Side-chain replacements in a minibinder against an Mrr-like N-terminal domain

The binder covers a largely helical surface of its target, a restriction system protein Mrr-like N-terminal domain-containing protein from Lactobacillaceae. Aromatic and aliphatic side chains lie there among arginines and lysines, with strands and loops alongside. The starting binder has 94 residues and four helices. All structures and binding effects here are model predictions, and experiments might show otherwise.

Target sequence: MSGFAKMTTYKKEEFLEKEILNYLQKIHQPATRTQIAEYLVKNTDSIPNDSLKYVTSKKTGREYVPFMNRLSFAITSLRKAQLIDHPKRGTTVLTKLGQDINPDNEKYIHKLVMKGWAKL

Starting binder sequence: DAELDAFLDDFDLDDEEIKQFLADPAYEEEEVKPSELDLSNPAMGGKVMQFAKNQVKKIFTAVVENGDYAEAKKLLQEIKDVRQKFVALNPELQ

Co-folded model of the target and the binder:
């Protein structure tokens, strides 16, 4: 089982926070959730290649993509941390702070995320 | 209800994306109850985050499926109370 697949839900979201910042800092332009997801699945060895396949809920019979839900929470945490913003529906850009932050400084990123969730 | 609207807007999800979120059982995993949180302990950060995420699914259900904005606002206040107390008791998080 891949490294990402064996993470808890919370750890998956923390891992993605770092990887989203890395990607957005690399491209220097707005990205959709789909663009972020496709890049990360293609370019991150720990993320299974089939992470974008639909899964059927045993409880409700509805289809969903678990990876997209982890990604949506990670993006939300970064917005609460003021590291990204949505200039329009479905589009993510870095803020000034998000452009300047070191994505490897995980402790600092998680501190900002924690503070952001407290501000509600 | 400006505060609830702002909270939901942070997620930047359309109706289809919300439906996918609500279908996902991961946010119905074992819930962290407020009584299980030792907010004076800085190691509780992961459980505080998990509690908040458990509540988000309930908030989306209340609003999107039930039209129950009073319940959604109550659930949001529970997140705020827990998170604000945790940060207040652990100043290094500021």
């Amino acid at each position: 089982m891949s490294g990402f697949a064996k993470m808890t839900t919370y750890k998956k979201e923390e891992f993605l926070e770092k990887e989203i910042l890395n990607y957005l800092q690399k491209i220097h332009q707005p990205a959709t959730r789909t663009q972020i997801a496709e890049y990360l699945v293609k370019n991150t060895d720990s993320i299974p290649n089939d992470s974008l396949k639909y899964v059927t809920s045993k409880k409700t019979g509805r289809e969903y993509v678990p990876f997209m839900n982890r990604l949506s929470f990670a993006i939300t945490s970064l917005r609460k941390a003021q590291l990204i913003d949505h200039p329009k529906r479905g589009t993510t850009v870095l803020t000034k702070l998000g452009q300047d932050i070191n994505p490897d400084n995980e402790k600092y990123i998680h501190k900002l995320v924690m503070k952001g969730w407290a501000k509600l | 209800d400006a505060e609830l609207d702002a909270f939901l807007d942070d997620f930047d999800l359309d109706d289809e994306e919300i439906k996918q979120f609500l279908a996902d059982p991961a946010y119905e995993e074992e819930e962290v109850k407020p009584s299980e949180l030792d907010l004076s302990n800085p190691a509780m950060g992961g459980k505080v985050m998990q509690f908040a995420k458990n509540q988000v699914k309930k908030i989306f259900t209340a609003v999107v499926e039930n039209g129950d904005y009073a319940e959604a606002k109550k659930l949001l206040q529970e997140i705020k109370d827990v998170r604000q107390k945790f940060v207040a008791l652990n100043p290094e998080l500021q």

Each mutant is built on, and compared with, the running best, initially the starting binder. All replacements are in the binder.

(1) K53M replaces a helix 3 lysine that lies against target F73 and forms a salt bridge with target E13. The modelled interaction gets stronger, and this mutant becomes the running best. Methionine gives up the bridge, keeps F73 and adds target T9 and Y10. An uncharged, flexible chain probably suits these aromatic surroundings better.

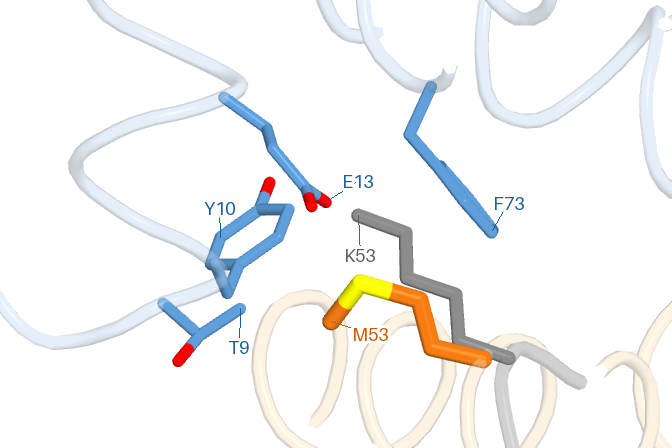
K53M beside target T9, Y10, E13 and F73, with the old side chain gray, the new one orange and target residues blue. In every panel, a dashed line is a polar contact in that particular model; some don't hold up in repeat predictions, and the text doesn't count them.

(2) E28F alters a loop glutamate that pairs with target K59 in the starting design but has no consistent partner in the running best. The mutant comes out far behind in the prediction. Phenylalanine finds no partner either, and binder Q20 loses its hydrogen bond to the target V65 backbone. The local contacts do not explain so large a drop.

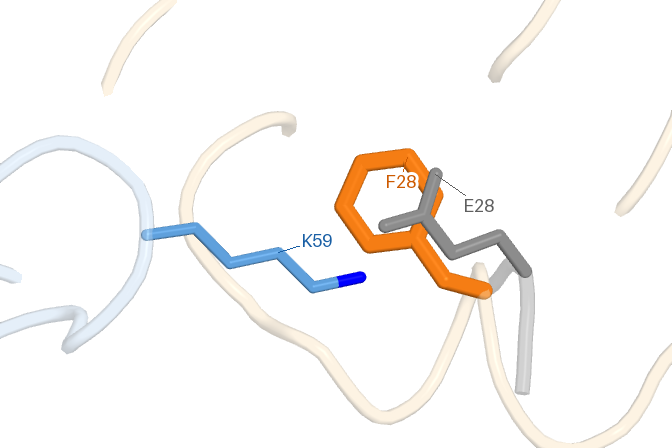
E28F with target K59.

(3) D9W and D24Y remove two aspartates. D9, in helix 1, makes a backbone hydrogen bond to target R79; loop residue D24 contacts target Y64, hydrogen-bonds to N69 and pairs with R70. A much weaker binder is expected. W9 rests against target R89, and Y24 against Y64, P66 and N69. Added bulk apparently cannot make up for the lost polar bonds, though neither replacement is tested alone.

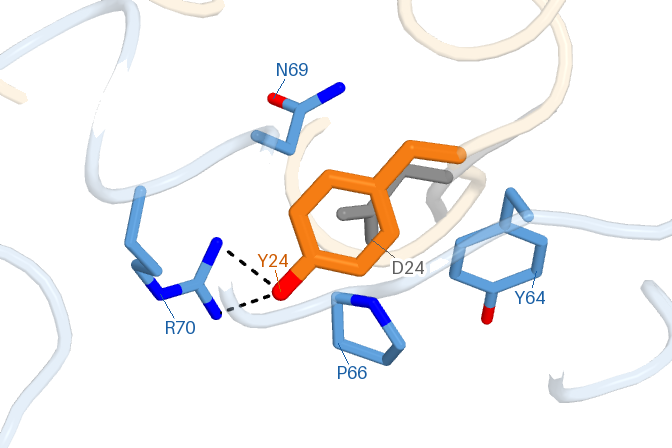
D24Y with target Y64, P66, N69 and R70.

(4) E30L changes a loop glutamate that only grazes target T9. The prediction is essentially unchanged, so the running best stays. Leucine makes no lasting contact, suggesting that this position contributes little.

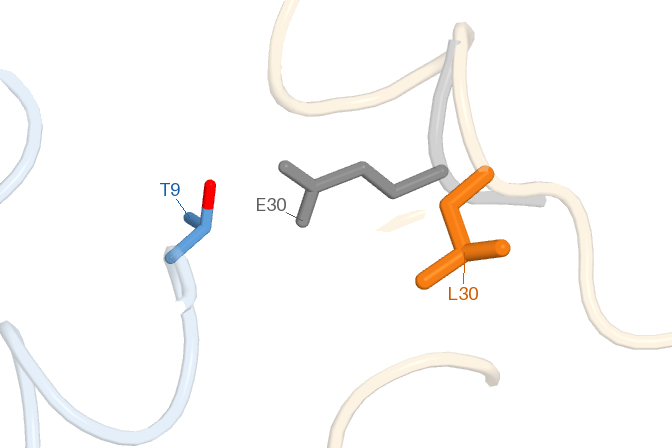
E30L with target T9.

(5) F7L shrinks a helix 1 phenylalanine lying against target W117 and L120, while G46W enlarges a helix 3 glycine at the fringe of target Y10. The modelled interaction gets much weaker. L7 retains only L120, and W46 meets target Y10, E14 and H110. Lost aromatic contact with W117 could be responsible, as could crowding by the new tryptophan.

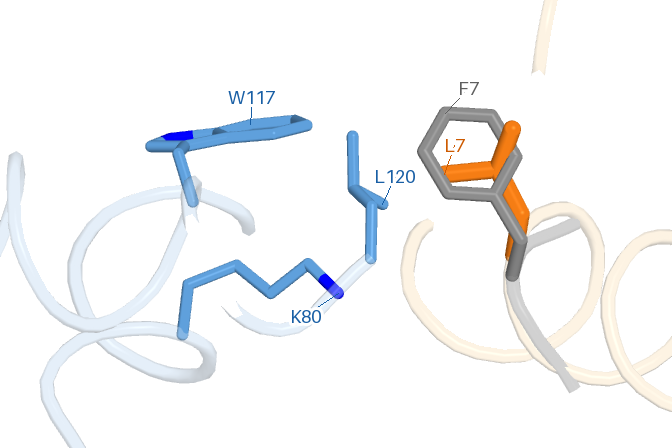
F7L with target K80, W117 and L120.

(6) E17Q neutralizes a helix 2 glutamate that forms a salt bridge with target R33. The mutant scores level with the running best and is not kept. Glutamine hydrogen-bonds to the same arginine, so a neutral polar group seems sufficient.

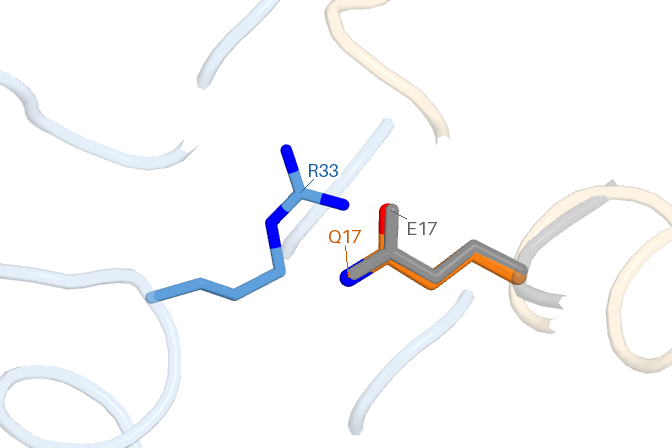
E17Q with target R33.

(7) D10W replaces a helix 1 aspartate paired with target K80, and A23Q a helix 2 alanine touching target Y64. This mutant is inferior by the score. W10 spreads over target T76, K80, W117 and L120, while Q23 adds hydrogen bonds to S57 and T60. However, the salt bridge disappears, binder F7 loses target W117, and binder F11 loses target T76. The tryptophan may displace its neighbours from useful contacts.

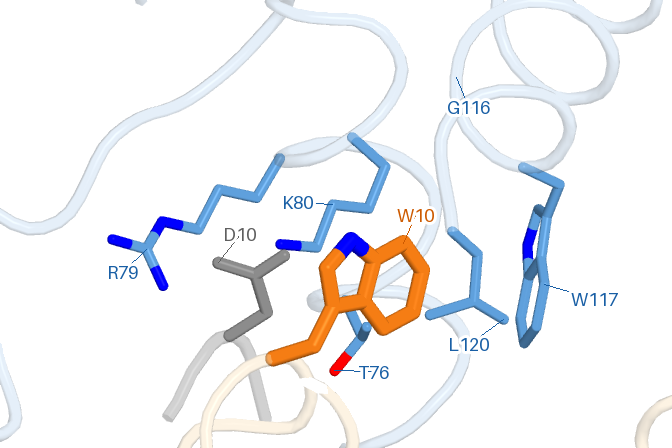
D10W with target T76, R79, K80, G116, W117 and L120.

(8) F11N changes the helix 1 phenylalanine seated against target F73, T76 and W117; Q84V changes a helix 4 glutamine that hydrogen-bonds to the target A118 backbone. Predicted binding falls sharply. N11 makes only a backbone hydrogen bond to T76, and V84 hardly reaches A118. Both losses may count, since asparagine cannot cover an aromatic patch and valine's side chain cannot hydrogen-bond.

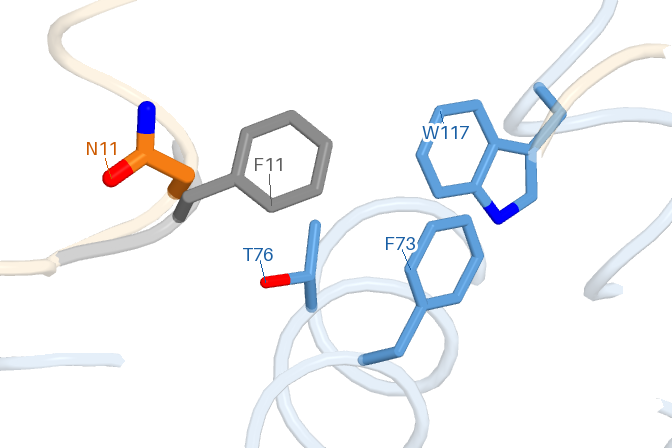
F11N with target F73, T76 and W117.

(9) E3W and F11V both fall in helix 1, where E3 skims target L120 and F11 contacts target F73, T76 and W117. The pair comes out behind in the prediction. W3 finds no stable partner, and V11, like asparagine before it, makes just a backbone hydrogen bond to T76. Position 11 appears to need reach as well as nonpolar character, although both mutants carry a second replacement.

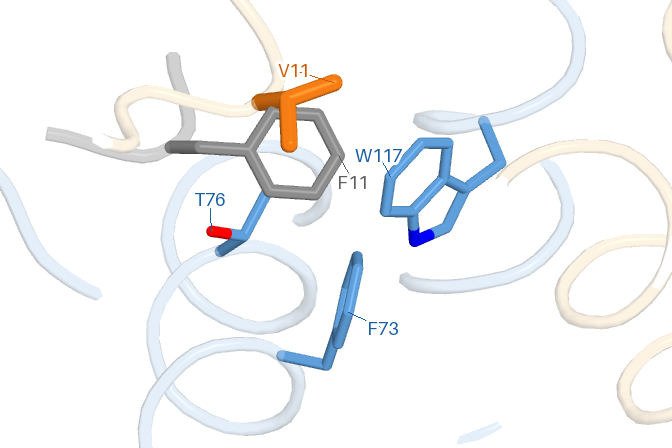
F11V with target F73, T76 and W117.

(10) F7E puts an acid in place of the ring touching target W117 and L120, and E92I alters a loop residue marginally near target K111. The mutant is expected to be a weaker binder. E7 trades its nonpolar contacts for a salt bridge with target K80, while I92 remains peripheral. As with leucine at position 7, the W117 contact is lost, a plausible shared cause.

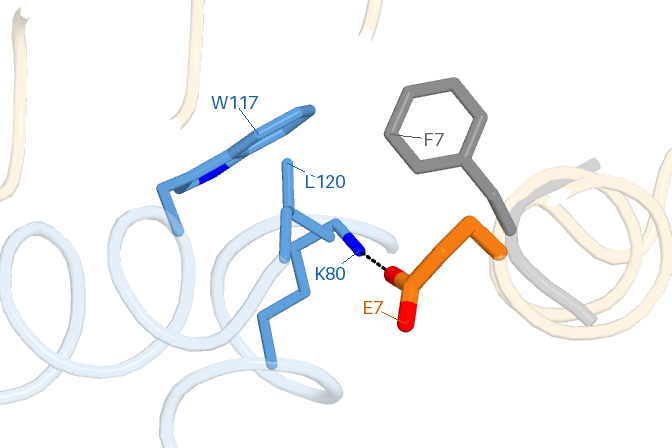
F7E with target K80, W117 and L120.

(11) Q20E and M49K each introduce a charge. Q20, in helix 2, contacts target Y64 and hydrogen-bonds with V65 and N69; M49, in helix 3, nestles among target Y10, M114 and W117. The mutant is far inferior by the score. E20 loses the hydrogen bonds, perhaps because it lacks glutamine's amide donor. K49 keeps Y10 and pairs with the target's E17, but leaves M114 and W117. Either change could be costly.

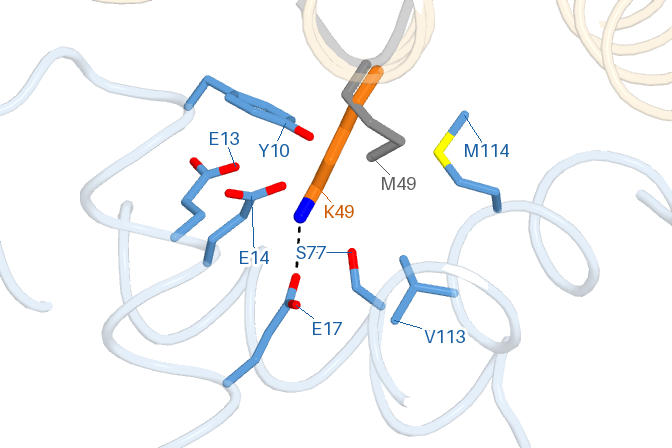
M49K with target Y10, E13, E14, E17, S77, V113 and M114.

(12) K80M and R83M remove two positive charges from helix 4. Binder K80 touches target L120, while R83 lies along target M114, W117 and A118 and hydrogen-bonds to the M114 backbone. The modelled interaction gets much stronger, and both replacements enter the running best. M80 contacts A118 and L120, and M83 contacts W117 and A118. Binder I79 also gains target W117, and binder V87 gains target M114. Methionines probably fit this nonpolar, lysine-flanked patch better than cations do, though their separate contributions are unknown.

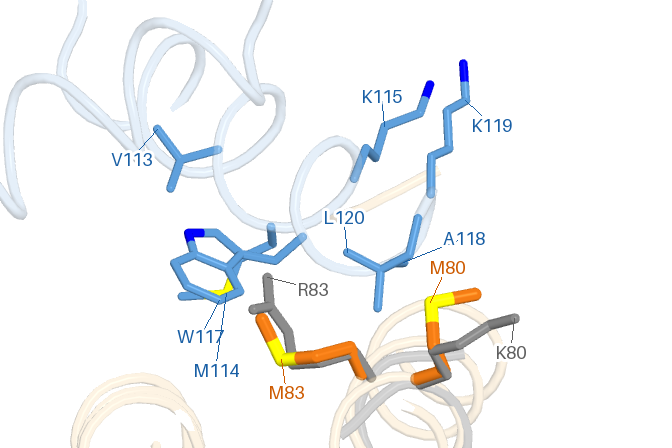
R83M and K80M with target V113, M114, K115, W117, A118, K119 and L120.

(13) V87I enlarges a helix 4 valine touching target M114 and K115. The prediction hardly moves, and valine stays. Isoleucine retains only K115, so the extra carbon seems to offer no better fit.

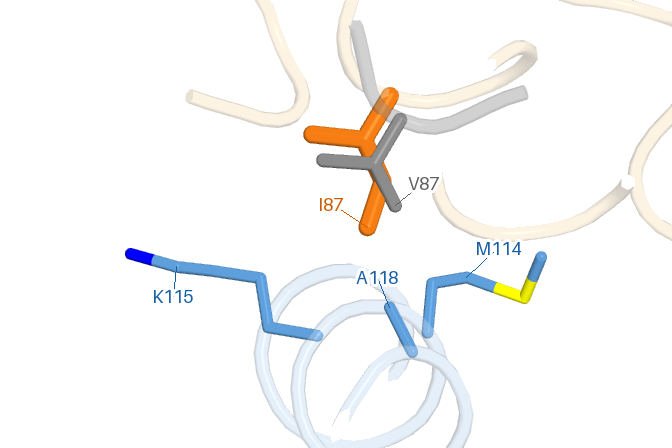
V87I with target M114, K115 and A118.

(14) D12A and L13M alter the loop after helix 1. D12 forms salt bridges with target R33 and R89, touches H86 and hydrogen-bonds to the G90 backbone; L13 only brushes target R33, S72 and R89. Expected binding is about the same, and neither replacement is kept. A12 retains H86 and a backbone hydrogen bond to R33, while M13 stays marginal. The lost salt bridges may be worth little, perhaps because water competes for these charges.

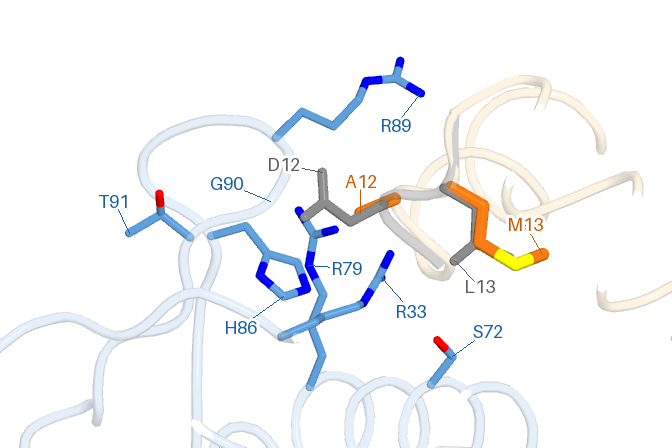
D12A and L13M with target R33, S72, R79, H86, R89, G90 and T91.

(15) G46W returns, now with Q94D at the C-terminus. G46 makes slight contact with target Y10, and Q94 with target K111 and K115. The mutant ties with the running best in the prediction and is set aside. W46 leans on Y10, and D94 makes a backbone hydrogen bond to K111. This tolerance points toward F7L as the problem in mutant 5, although the background and tryptophan contacts differ.

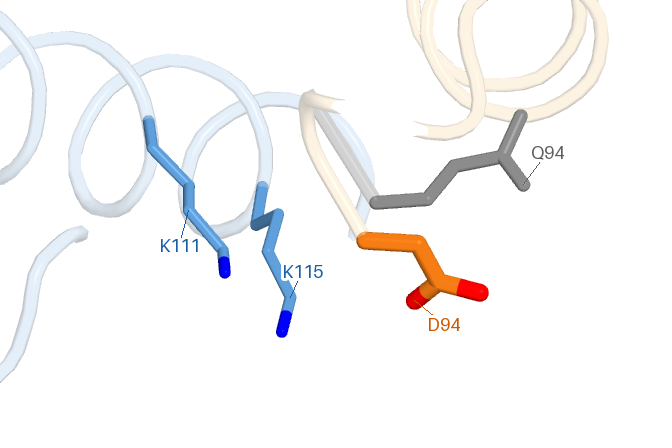
Q94D with target K111 and K115.

(16) E17Q is tried on the current running best, where the binder's glutamate pairs with both target R33 and R89. The modelled interaction holds steady, and glutamate is retained. Glutamine scarcely contacts R33 this time, again suggesting that these salt bridges are dispensable.

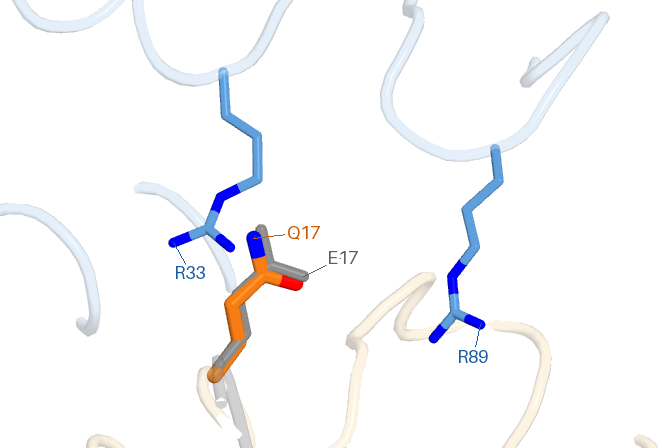
E17Q with target R33 and R89.

(17) M83I changes the helix 4 methionine against target W117 and A118, and E92M the loop glutamate at the edge of target K111. By the score the mutant is equivalent, and it is not adopted. I83 preserves both contacts, while M92 remains peripheral. Position 83 seems to accept either nonpolar shape.

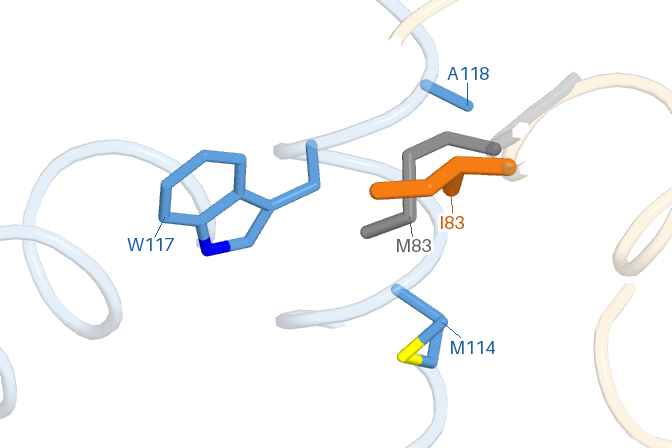
M83I with target M114, W117 and A118.

The best design overall is mutant 12, carrying K53M, K80M and R83M. It is predicted to bind far more strongly than the starting design, with a confidently modelled interface.

Final binder sequence: DAELDAFLDDFDLDDEEIKQFLADPAYEEEEVKPSELDLSNPAMGGKVMQFAMNQVKKIFTAVVENGDYAEAKKLLQEIMDVMQKFVALNPELQ

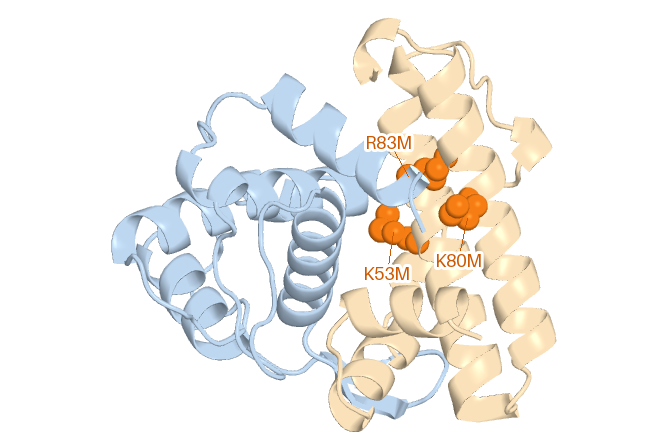
The final complex, with the target pale blue, the binder pale orange and side chains that differ from the start as orange spheres.

The predictions favor nonpolar coverage of target Y10, F73, M114, W117, A118 and L120. That means phenylalanine at binder positions 7 and 11, methionine at 49, 53 and 80, and methionine or isoleucine at 83. They also favor keeping binder Q20 and D24 for polar bonds around target V65, N69 and R70, and binder D10 beside target K80. Apart from position 53, this evidence comes from paired replacements.

The acids at binder positions 12 and 17 appear less important, and extra nonpolar bulk at 30, 87 or 92 brings no predicted gain. The predictions argue against shrinking the helix 1 phenylalanines, placing charges on the nonpolar patch, and putting large aromatics in place of the acids at binder positions 9, 10, 24 and 28.